# Reading an antibody interface through its substitutions

The target is a thioesterase domain-containing protein from Alphaproteobacteria.

Target sequence: MDNKKTNTDFLDNGYSIPYPEDPFEMNSGPFYVGEGNNGETIVSLEVTRTQCNSGLVAHGGLLMTLADLAVCHEAIKNLENVRALTVSLTANFLKPADEGTLLKAFPKINHRTKRTAFMEAYILADEEKVFTCTSVIRLISSA

Starting antibody Fv, numbered sequentially along each chain: VH: QVQLVQSGAEVKKPGASVKVSCKAFGYTFTNSFIHWVRQAPGQGLEWVGWIVPWFGATNYAQKFQGRVTMTRDTSISTAYMELSRLRSDDTAVYYCARPYDKGSLRFIWGQGTMVTVSS VL: DIQMTQSPSSVSASVGDRVTIACRASESVQKLLNWYQQRPGKAPQLLIYAASKLESGVPSRFSGSGSGTDFTLTINSLQPEDFATYYCQQLVRPPLTFGGGTKLEIK

This is the structural model for those sequences.
Amino acid sequence: MDNKKTNTDFLDNGYSIPYPEDPFEMNSGPFYVGEGNNGETIVSLEVTRTQCNSGLVAHGGLLMTLADLAVCHEAIKNLENVRALTVSLTANFLKPADEGTLLKAFPKINHRTKRTAFMEAYILADEEKVFTCTSVIRLISSA
Amino acid sequence: QVQLVQSGAEVKKPGASVKVSCKAFGYTFTNSFIHWVRQAPGQGLEWVGWIVPWFGATNYAQKFQGRVTMTRDTSISTAYMELSRLRSDDTAVYYCARPYDKGSLRFIWGQGTMVTVSS
Amino acid sequence: DIQMTQSPSSVSASVGDRVTIACRASESVQKLLNWYQQRPGKAPQLLIYAASKLESGVPSRFSGSGSGTDFTLTINSLQPEDFATYYCQQLVRPPLTFGGGTKLEIK
């Protein structure tokens, strides 16, 4: 009952699972993609016990996974038959995020060519910035 | 609308193989994964596995590992499930299913393919 | 593997009755749970997705609730066409396991 996050029930609030076939993302998450009031991409989850380190704060690997999903999704969401491959992701961990906090990742395209997207993202934990990154994404077409 | 049409019924002997096809009619075959689910007569639904048509990557339930092979031909929007070394308890209706849209939990099901394995 | 347990395995009910079917997951599946109706000789059909959202064309007498590990499907005024078998399925991770089914029979 207290584990039911009705105010953060992502599927009821227009969020979706972007890549349900990704075993790492589903096992480490799930992560939920939605849109903010201005149409900006948001990738969210509420931190659970199994996503924490031994100090019971969100694992750095969880934040890295959330950020990677966010930048990859943003890089390709409006492209057909393109997938994203992370070339680099450089992060700064600013503050811890406790179990039970709502994480929101906000990705941004700084520049995109046909084959490469230069991305950044930050993560808020209950409205406080806890993480920033830059990333280079390779864009791979199947056509 | 996405529609899934499966190949016709098959009768096989124990030890043989069967290959069931599932043709997708819709806009984007490669946007989502194709599940395979079976149901033996009078029994419940059993997940067999999936294939991601974009990558050809597969995930099989442990029970079928080593006997099932899922493939696809993206040029004709068709997924395949092949089950080898058939036993009588492989007699079942085999369904394919896929999400209605990318990222959706709303599944569309094929009509089913009866596979009968008898001596 | 995530195990899905349905109860009861069968239920006998009359037209107009309220029927509730339970599904319990062995670990949290959040709201990544679907309900299917299967009539004899037919493919399963989606009733409810994401635990509580009705599929297009499904009558409002059907409802789903729950989150985490405990889920229910409710039929508020049973109709003759509702006599079928009902399955839940978790969609969190492979194998994407089904419950054992609940057969709804006319009394």
């Amino acid at each position: 009952m207290d584990n039911k996050k009705t105010n953060t029930d992502f599927l009821d609030n227009g969020y979706s699972i972007p890549y349900p076939e990704d075993p790492f993302e589903m096992n480490s998450g799930p992560f939920y993609v939605g849109e903010g009031n201005n149409g900006e991409t948001i990738v969210s989850l509420e931190v659970t016990r199994t996503q924490c380190n031994s100090g019971l704060v969100a694992h750095g690997g969880l934040l890295m996974t959330l950020a990677d999903l966010a930048v990859c999704h943003e890089a390709i969401k409006n492209l057909e038959n393109v997938r994203a491959l992370t070339v680099s992701l450089t992060a700064n961990f600013l503050k811890p995020a406790d179990e039970g906090t709502l994480l929101k990742a906000f990705p941004k395209i700084n520049h995109r060519t046909k084959r490469t997207a230069f991305m950044e993202a930050y993560i808020l934990a209950d409205e406080e910035k806890v993480f920033t990154c830059t990333s280079v994404i390779r864009l791979i077409s199947s056509a | 609308q996405v529609q899934l049409v499966q190949s016709g019924a098959e009768v096989k002997k124990p030890g043989a193989s069967v290959k069931v096809s599932c043709k997708a009619f819709g806009y984007t075959f490669t946007n989502s994964f194709i599940h395979w689910v079976r149901q033996a007569p009078g029994q419940g639904l059993e997940w067999v596995g999936w294939i991601v048509p974009w990558f050809g990557a597969t995930n099989y339930a442990q029970k079928f590992q080593g006997r099932v092979t899922m493939t696809r031909d993206t040029s004709i929007s068709t997924a395949y499930m092949e089950l080898s070394r058939l036993r009588s308890d492989d007699t079942a209706v085999y369904y394919c299913a896929r999400p209605y849209d990318k990222g959706s939990l709303r599944f569309i099901w094929g009509q089913g393919t009866m596979v009968t394995v008898s001596s | 593997d995530i195990q899905m347990t349905q109860s009861p395995s069968s239920v006998s009910a009359s037209v107009g009755d309220r029927v509730t079917i339970a599904c319990r997951a062995s670990e949290s599946v959040q709201k990544l749970l679907n309900w299917y109706q299967q009539r004899p000789g037919k493919a399963p059909q989606l009733l409810i997705y994401a635990a509580s959202k009705l599929e297009s064309g499904v009558p409002s007498r059907f409802s789903g609730s729950g989150s985490g590990t405990d889920f229910t499907l409710t039929i508020n005024s049973l109709q003759p066409e509702d006599f079928a078998t009902y399955y839940c399925q978790q969609l969190v991770r492979p194998p994407l396991t089904f419950g054992g089914g609940t057969k709804l029979e006319i009394k």

All structures and outcomes here are inferred from computational predictions, not measured.

## The heavy-chain side, near target Tyr19 to Glu21

Round 1. Where does heavy-chain Val52→Tyr land relative to the parent sequence, meaning the best design so far?

Result: Below it in predicted binding. Val52, in CDR-H2, rests against target Glu21, whereas the tyrosine variant cannot be placed on the target with confidence. The ring may be too bulky here.

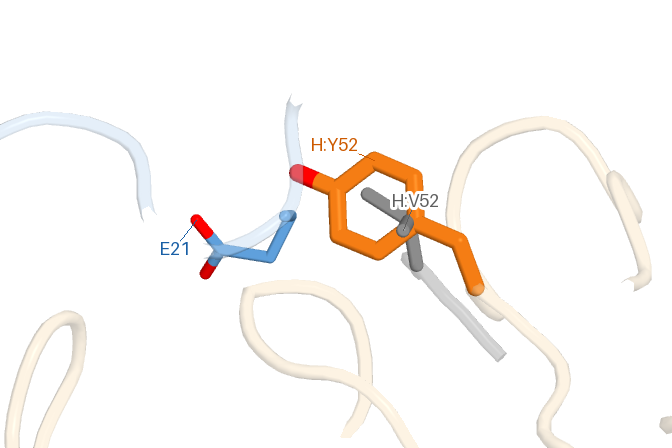
Heavy-chain Val52→Tyr beside target Glu21, with the old side chain gray, the new one orange and the target blue. Throughout, dashed lines are the polar contacts of just the one model drawn; only those that persist from model to model count as bonds in the text.

Round 2. Does pairing heavy-chain Lys102→Pro with light-chain Leu32→Gln hurt binding?

Result: Yes, predicted binding suffers. In the parent sequence, Lys102 touches target Tyr19, and Leu32 meets target Leu11, Ile17 and Pro30. The variant has no reliable modelled position. Proline could distort CDR-H3 and glutamine could be too polar for its neighbours, but their effects cannot be separated.

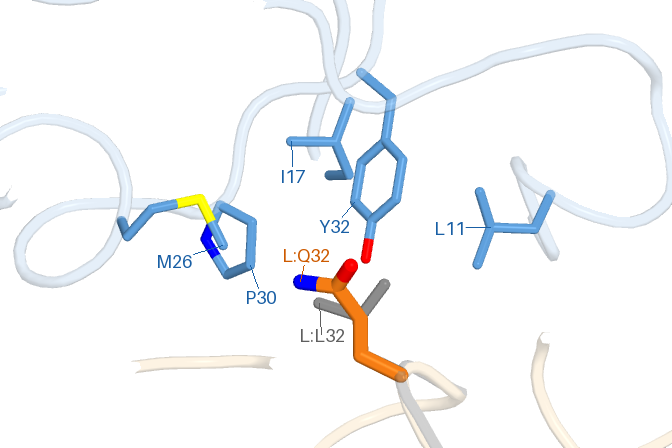
Light-chain Leu32→Gln, overlaid on the earlier pose, with target Leu11, Ile17, Met26, Pro30 and Tyr32.

Round 3. How does heavy-chain Phe33→Ala affect the favourability of binding?

Result: It rises sharply in the prediction, and Ala33 joins the parent sequence. Phenylalanine in this CDR-H1 position lies against target Pro20 and Glu21. Alanine gives up Pro20 but still touches Glu21 and now hydrogen-bonds to it through the backbone. Removing the ring probably lets the glutamate approach the main chain.

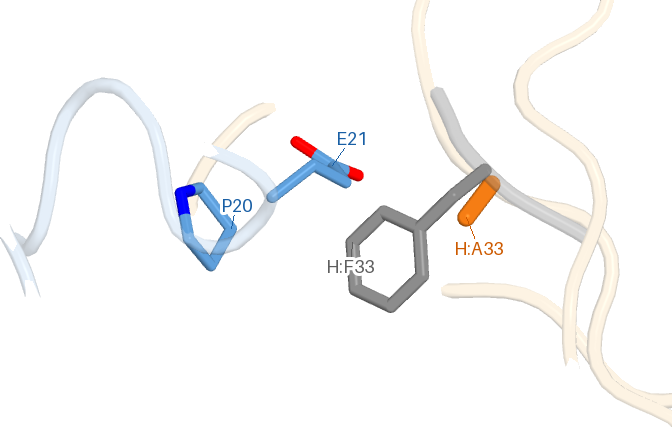
Heavy-chain Phe33→Ala with target Pro20 and Glu21.

## The light-chain side, near target Pro30 and Asp12

Round 4. Is light-chain Val92→Ile a favourable substitution?

Result: Yes, it is predicted to be favourable, and it is carried forward. Valine in CDR-L3 only grazes target Met26, while isoleucine settles against target Pro30. The extra carbon seems to bring the nonpolar proline ring within reach.

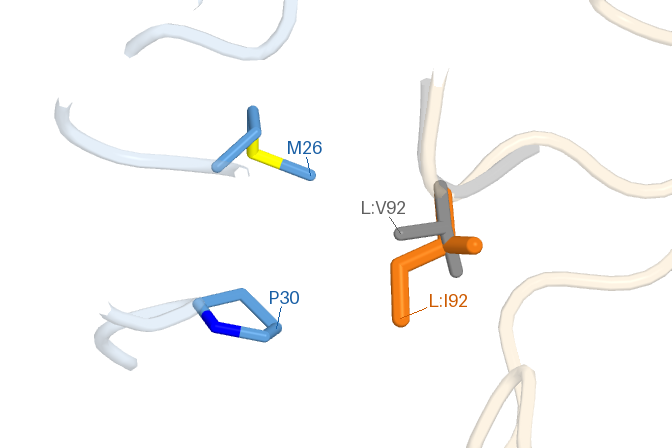
Light-chain Val92→Ile with target Met26 and Pro30.

Round 5. Imagine the parent sequence altered only by light-chain Leu32→Phe. How would its affinity compare?

Result: Predicted affinity is lower. Leu32, in CDR-L1, now contacts target Leu11, and phenylalanine reaches target Ile17, Pro30 and Tyr32 as well. The added contacts do not explain the loss, though a rigid ring may fit less comfortably than leucine.

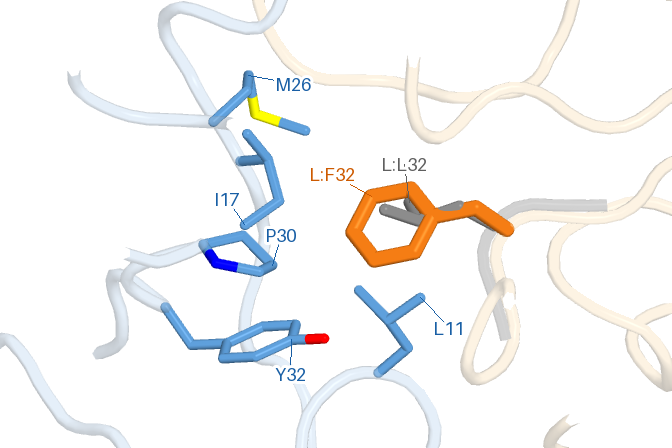
Light-chain Leu32→Phe among target Leu11, Ile17, Met26, Pro30 and Tyr32.

Round 6. Where does light-chain Lys31→Asp stand against the parent sequence?

Result: Far below it in predicted binding. Lys31 lies against target Thr8 and forms a salt bridge with target Asp12. No dependable complex emerges with aspartate, which plausibly turns that attraction into repulsion between two negative charges.

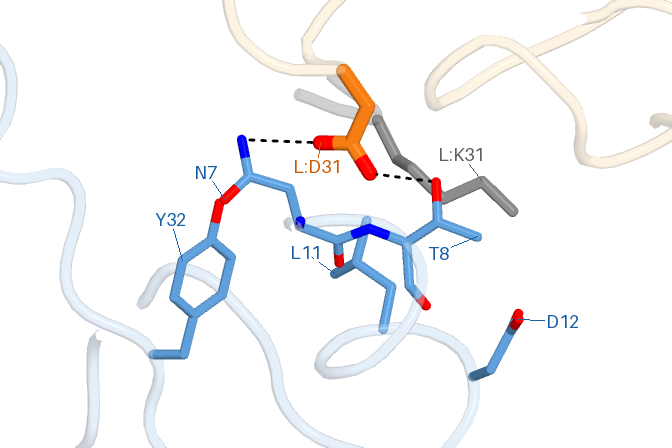
Light-chain Lys31→Asp near target Thr8, Leu11 and Asp12.

## CDR-H2 and CDR-L3

Round 7. Does combining heavy-chain Trp50→Ala with light-chain Ile92→Leu harm binding?

Result: Yes, modelled binding suffers badly. Trp50 presses against target Glu21, whereas alanine makes no lasting contact. Leu92 still meets target Pro30, as isoleucine does. That points toward the missing tryptophan, although neither substitution is tested alone.

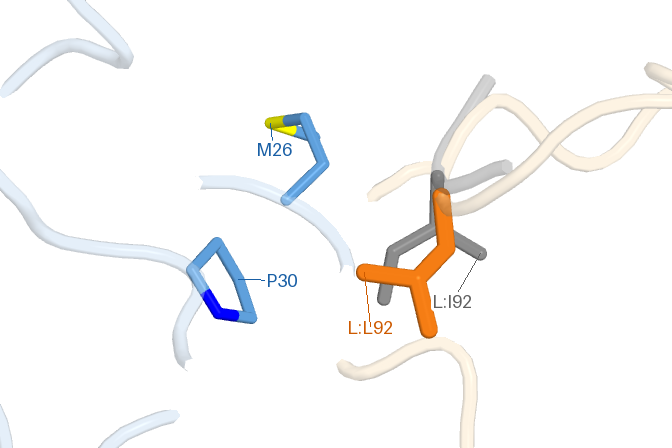
Light-chain Ile92→Leu with target Met26 and Pro30.

Round 8. What happens to the favourability of binding with heavy-chain Val52→Leu and light-chain Pro94→Met?

Result: It goes up in the prediction, and both enter the parent sequence. Leu52 keeps valine's contact with target Glu21. Pro94 has no stable partner, but the longer, flexible methionine reaches target Glu21 and Pro23. Meanwhile, light-chain Arg93 loses its packing against target Asn27. Methionine's reach may explain the gain, but the credit belongs to the pair.

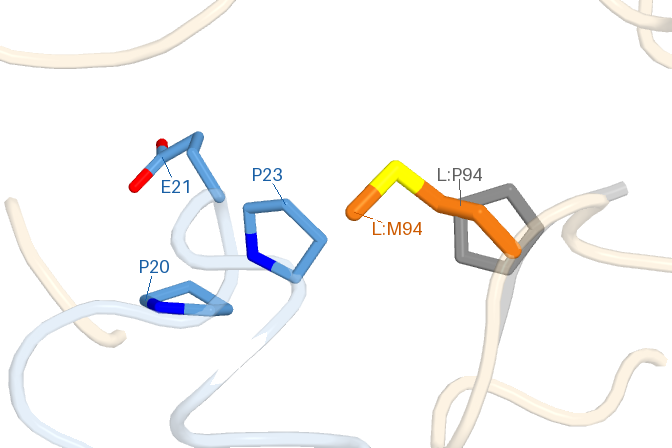
Light-chain Pro94→Met with target Pro20, Glu21 and Pro23.

Round 9. Would you call heavy-chain Trp50→Arg plus light-chain Ile92→Val favourable?

Result: No, the pair is predicted to be strongly unfavourable. The parent residues touch target Glu21 and Pro30 respectively, and the variant's placement is uncertain. Arginine might seem a natural partner for glutamate, but opposite charges need suitable geometry to pair. Valine also undoes round 4, so arginine cannot take all the blame.

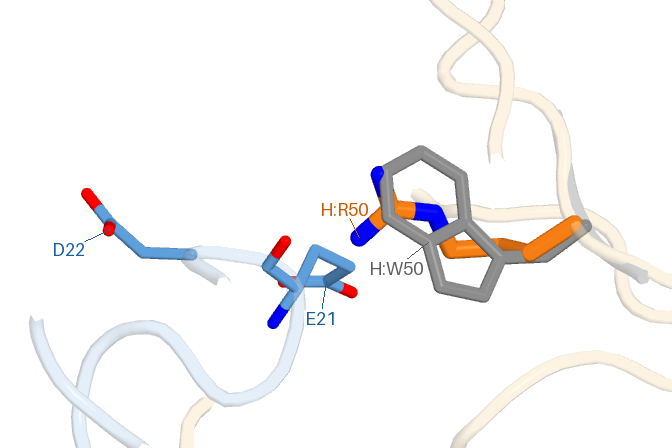
Heavy-chain Trp50→Arg, overlaid on the earlier pose, with target Glu21 and Asp22.

Round 10. Suppose the only difference is light-chain Ile92→Tyr. How does affinity compare?

Result: Computed affinity is lower. Both side chains lie against target Pro30, so the contacts offer no clear reason. Isoleucine may simply match the space better than a larger ring with a polar hydroxyl.

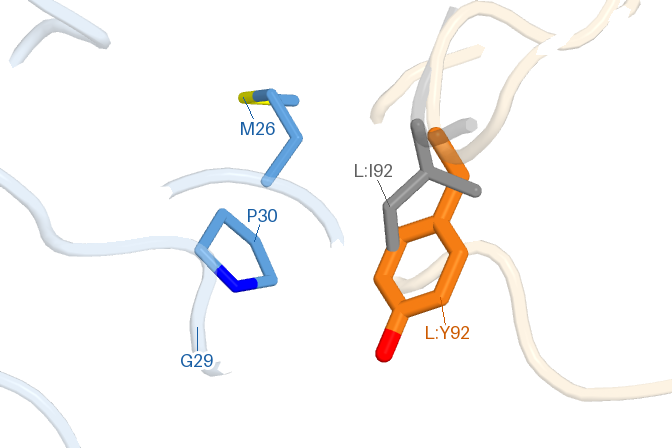
Light-chain Ile92→Tyr with target Met26, Gly29 and Pro30.

## The first loop of each chain

Round 11. Where does light-chain Lys31→Pro land relative to the parent sequence?

Result: Far below it in predicted binding, with no trustworthy arrangement on the target. Lysine touches target Thr8 and pairs with target Asp12. Proline cannot make that salt bridge and may also bend the loop. Together with round 6, this suggests that the positive charge matters.

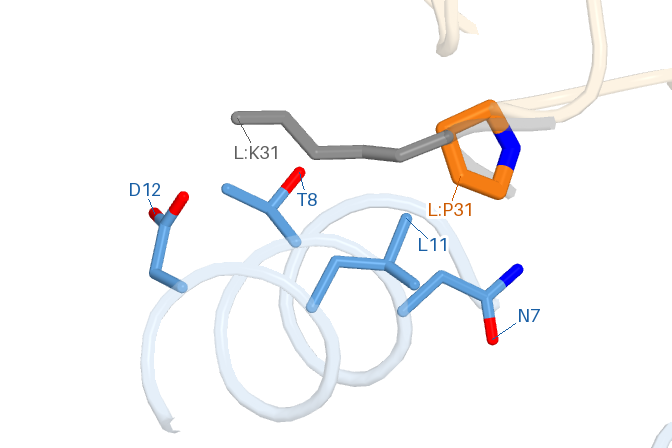
Light-chain Lys31→Pro with target Asn7, Thr8, Leu11 and Asp12.

Round 12. Do heavy-chain Thr28→Tyr and Ala33→Lys together hurt binding?

Result: Yes, predicted binding drops steeply. In the parent sequence, Thr28 has no consistent target contact, while Ala33 sits against target Glu21. The variant's contacts are too uncertain to read. Crowding by lysine would agree with round 3, though the tyrosine could contribute.

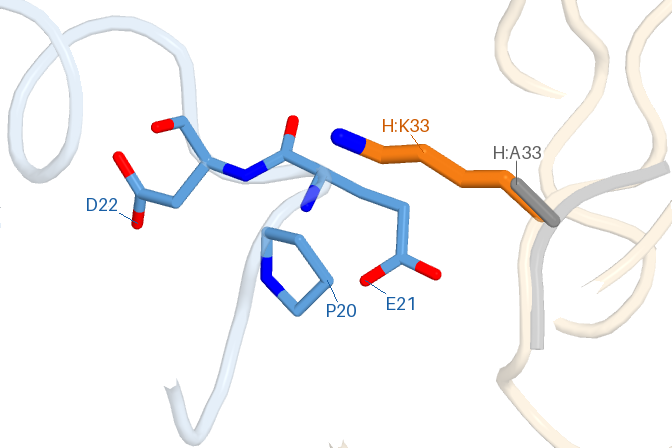
Heavy-chain Ala33→Lys, overlaid on the earlier pose, with target Pro20, Glu21 and Asp22.

## The third loops and the tip of CDR-H2

Round 13. How does the favourability of binding respond to light-chain Arg93→Ile?

Result: It goes down in the prediction. Arginine only brushes target Met26, Asn27 and Gly29. Isoleucine sits more firmly against Asn27, but heavy-chain Lys102 loses its contact with target Tyr19. A local gain may therefore carry a cost elsewhere.

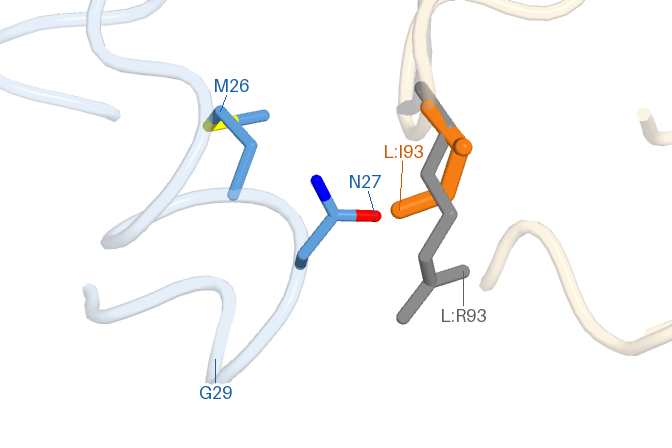
Light-chain Arg93→Ile with target Met26, Asn27 and Gly29.

Round 14. Is heavy-chain Leu105→Lys with light-chain Leu91→Phe a favourable change?

Result: No, it is computed to be very unfavourable. Leu105 just skims target Leu11, as Leu91 does target Met26, and the variant finds no convincing placement. Such faint contacts do not explain so large a loss. Added charge or bulk might disturb the loops themselves.

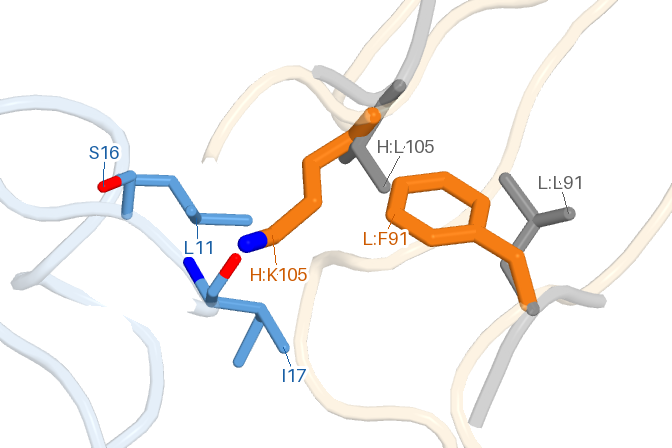
Heavy-chain Leu105→Lys and light-chain Leu91→Phe, overlaid on the earlier pose, with target Leu11, Ser16 and Ile17.

Round 15. Picture the parent sequence with heavy-chain Trp54→Tyr and Phe55→Glu. How would its affinity compare?

Result: Predicted affinity is roughly unchanged, and the parent sequence stays. Tyr54 keeps tryptophan's contact with target Ser142 and adds target Asn81. Phe55 leans on target Arg83, whereas glutamate finds no steady partner despite its complementary charge. The effects may cancel, or both positions may be tolerant.

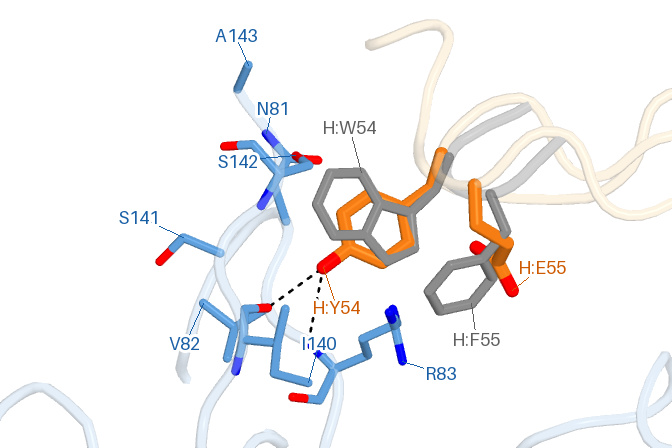
Heavy-chain Trp54→Tyr and Phe55→Glu near target Asn81, Arg83 and Ser142.

## The whole interface

The best design carries heavy-chain Phe33→Ala and Val52→Leu with light-chain Val92→Ile and Pro94→Met. Its predicted binding is far better than the start's, and its interface is modelled with moderate confidence.

Final sequence: VH: QVQLVQSGAEVKKPGASVKVSCKAFGYTFTNSAIHWVRQAPGQGLEWVGWILPWFGATNYAQKFQGRVTMTRDTSISTAYMELSRLRSDDTAVYYCARPYDKGSLRFIWGQGTMVTVSS VL: DIQMTQSPSSVSASVGDRVTIACRASESVQKLLNWYQQRPGKAPQLLIYAASKLESGVPSRFSGSGSGTDFTLTINSLQPEDFATYYCQQLIRMPLTFGGGTKLEIK

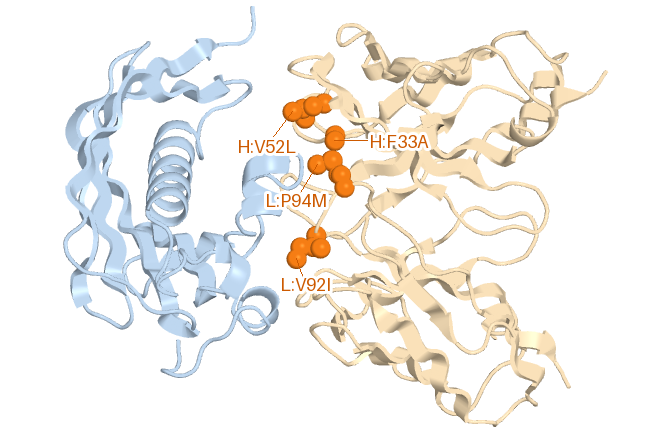
The final complex, with the target pale blue, the binder pale orange and side chains that differ from the start as orange spheres.

Around target Glu21, the predictions favour a small residue at heavy-chain 33, accompanied by hydrophobic heavy-chain Trp50 and Leu52 and light-chain Met94, although the evidence for those three comes from paired substitutions. On the light-chain side, they favour positive Lys31 opposite target Asp12, and medium-sized aliphatic residues: Leu32 against target Leu11 and Ile17, and Ile92 against target Pro30.

They disfavour the aromatic rings tried at heavy-chain 33 and 52 and light-chain 32 and 92, aspartate or proline at light-chain 31, and isoleucine in place of light-chain Arg93. More tentatively, they favour keeping heavy-chain Lys102 against target Tyr19 and leaving heavy-chain Leu105 and light-chain Leu91 alone. No variant that adds an opposite charge near target Glu21 or Arg83 improves predicted binding, so fit appears to be a better guide there than charge alone.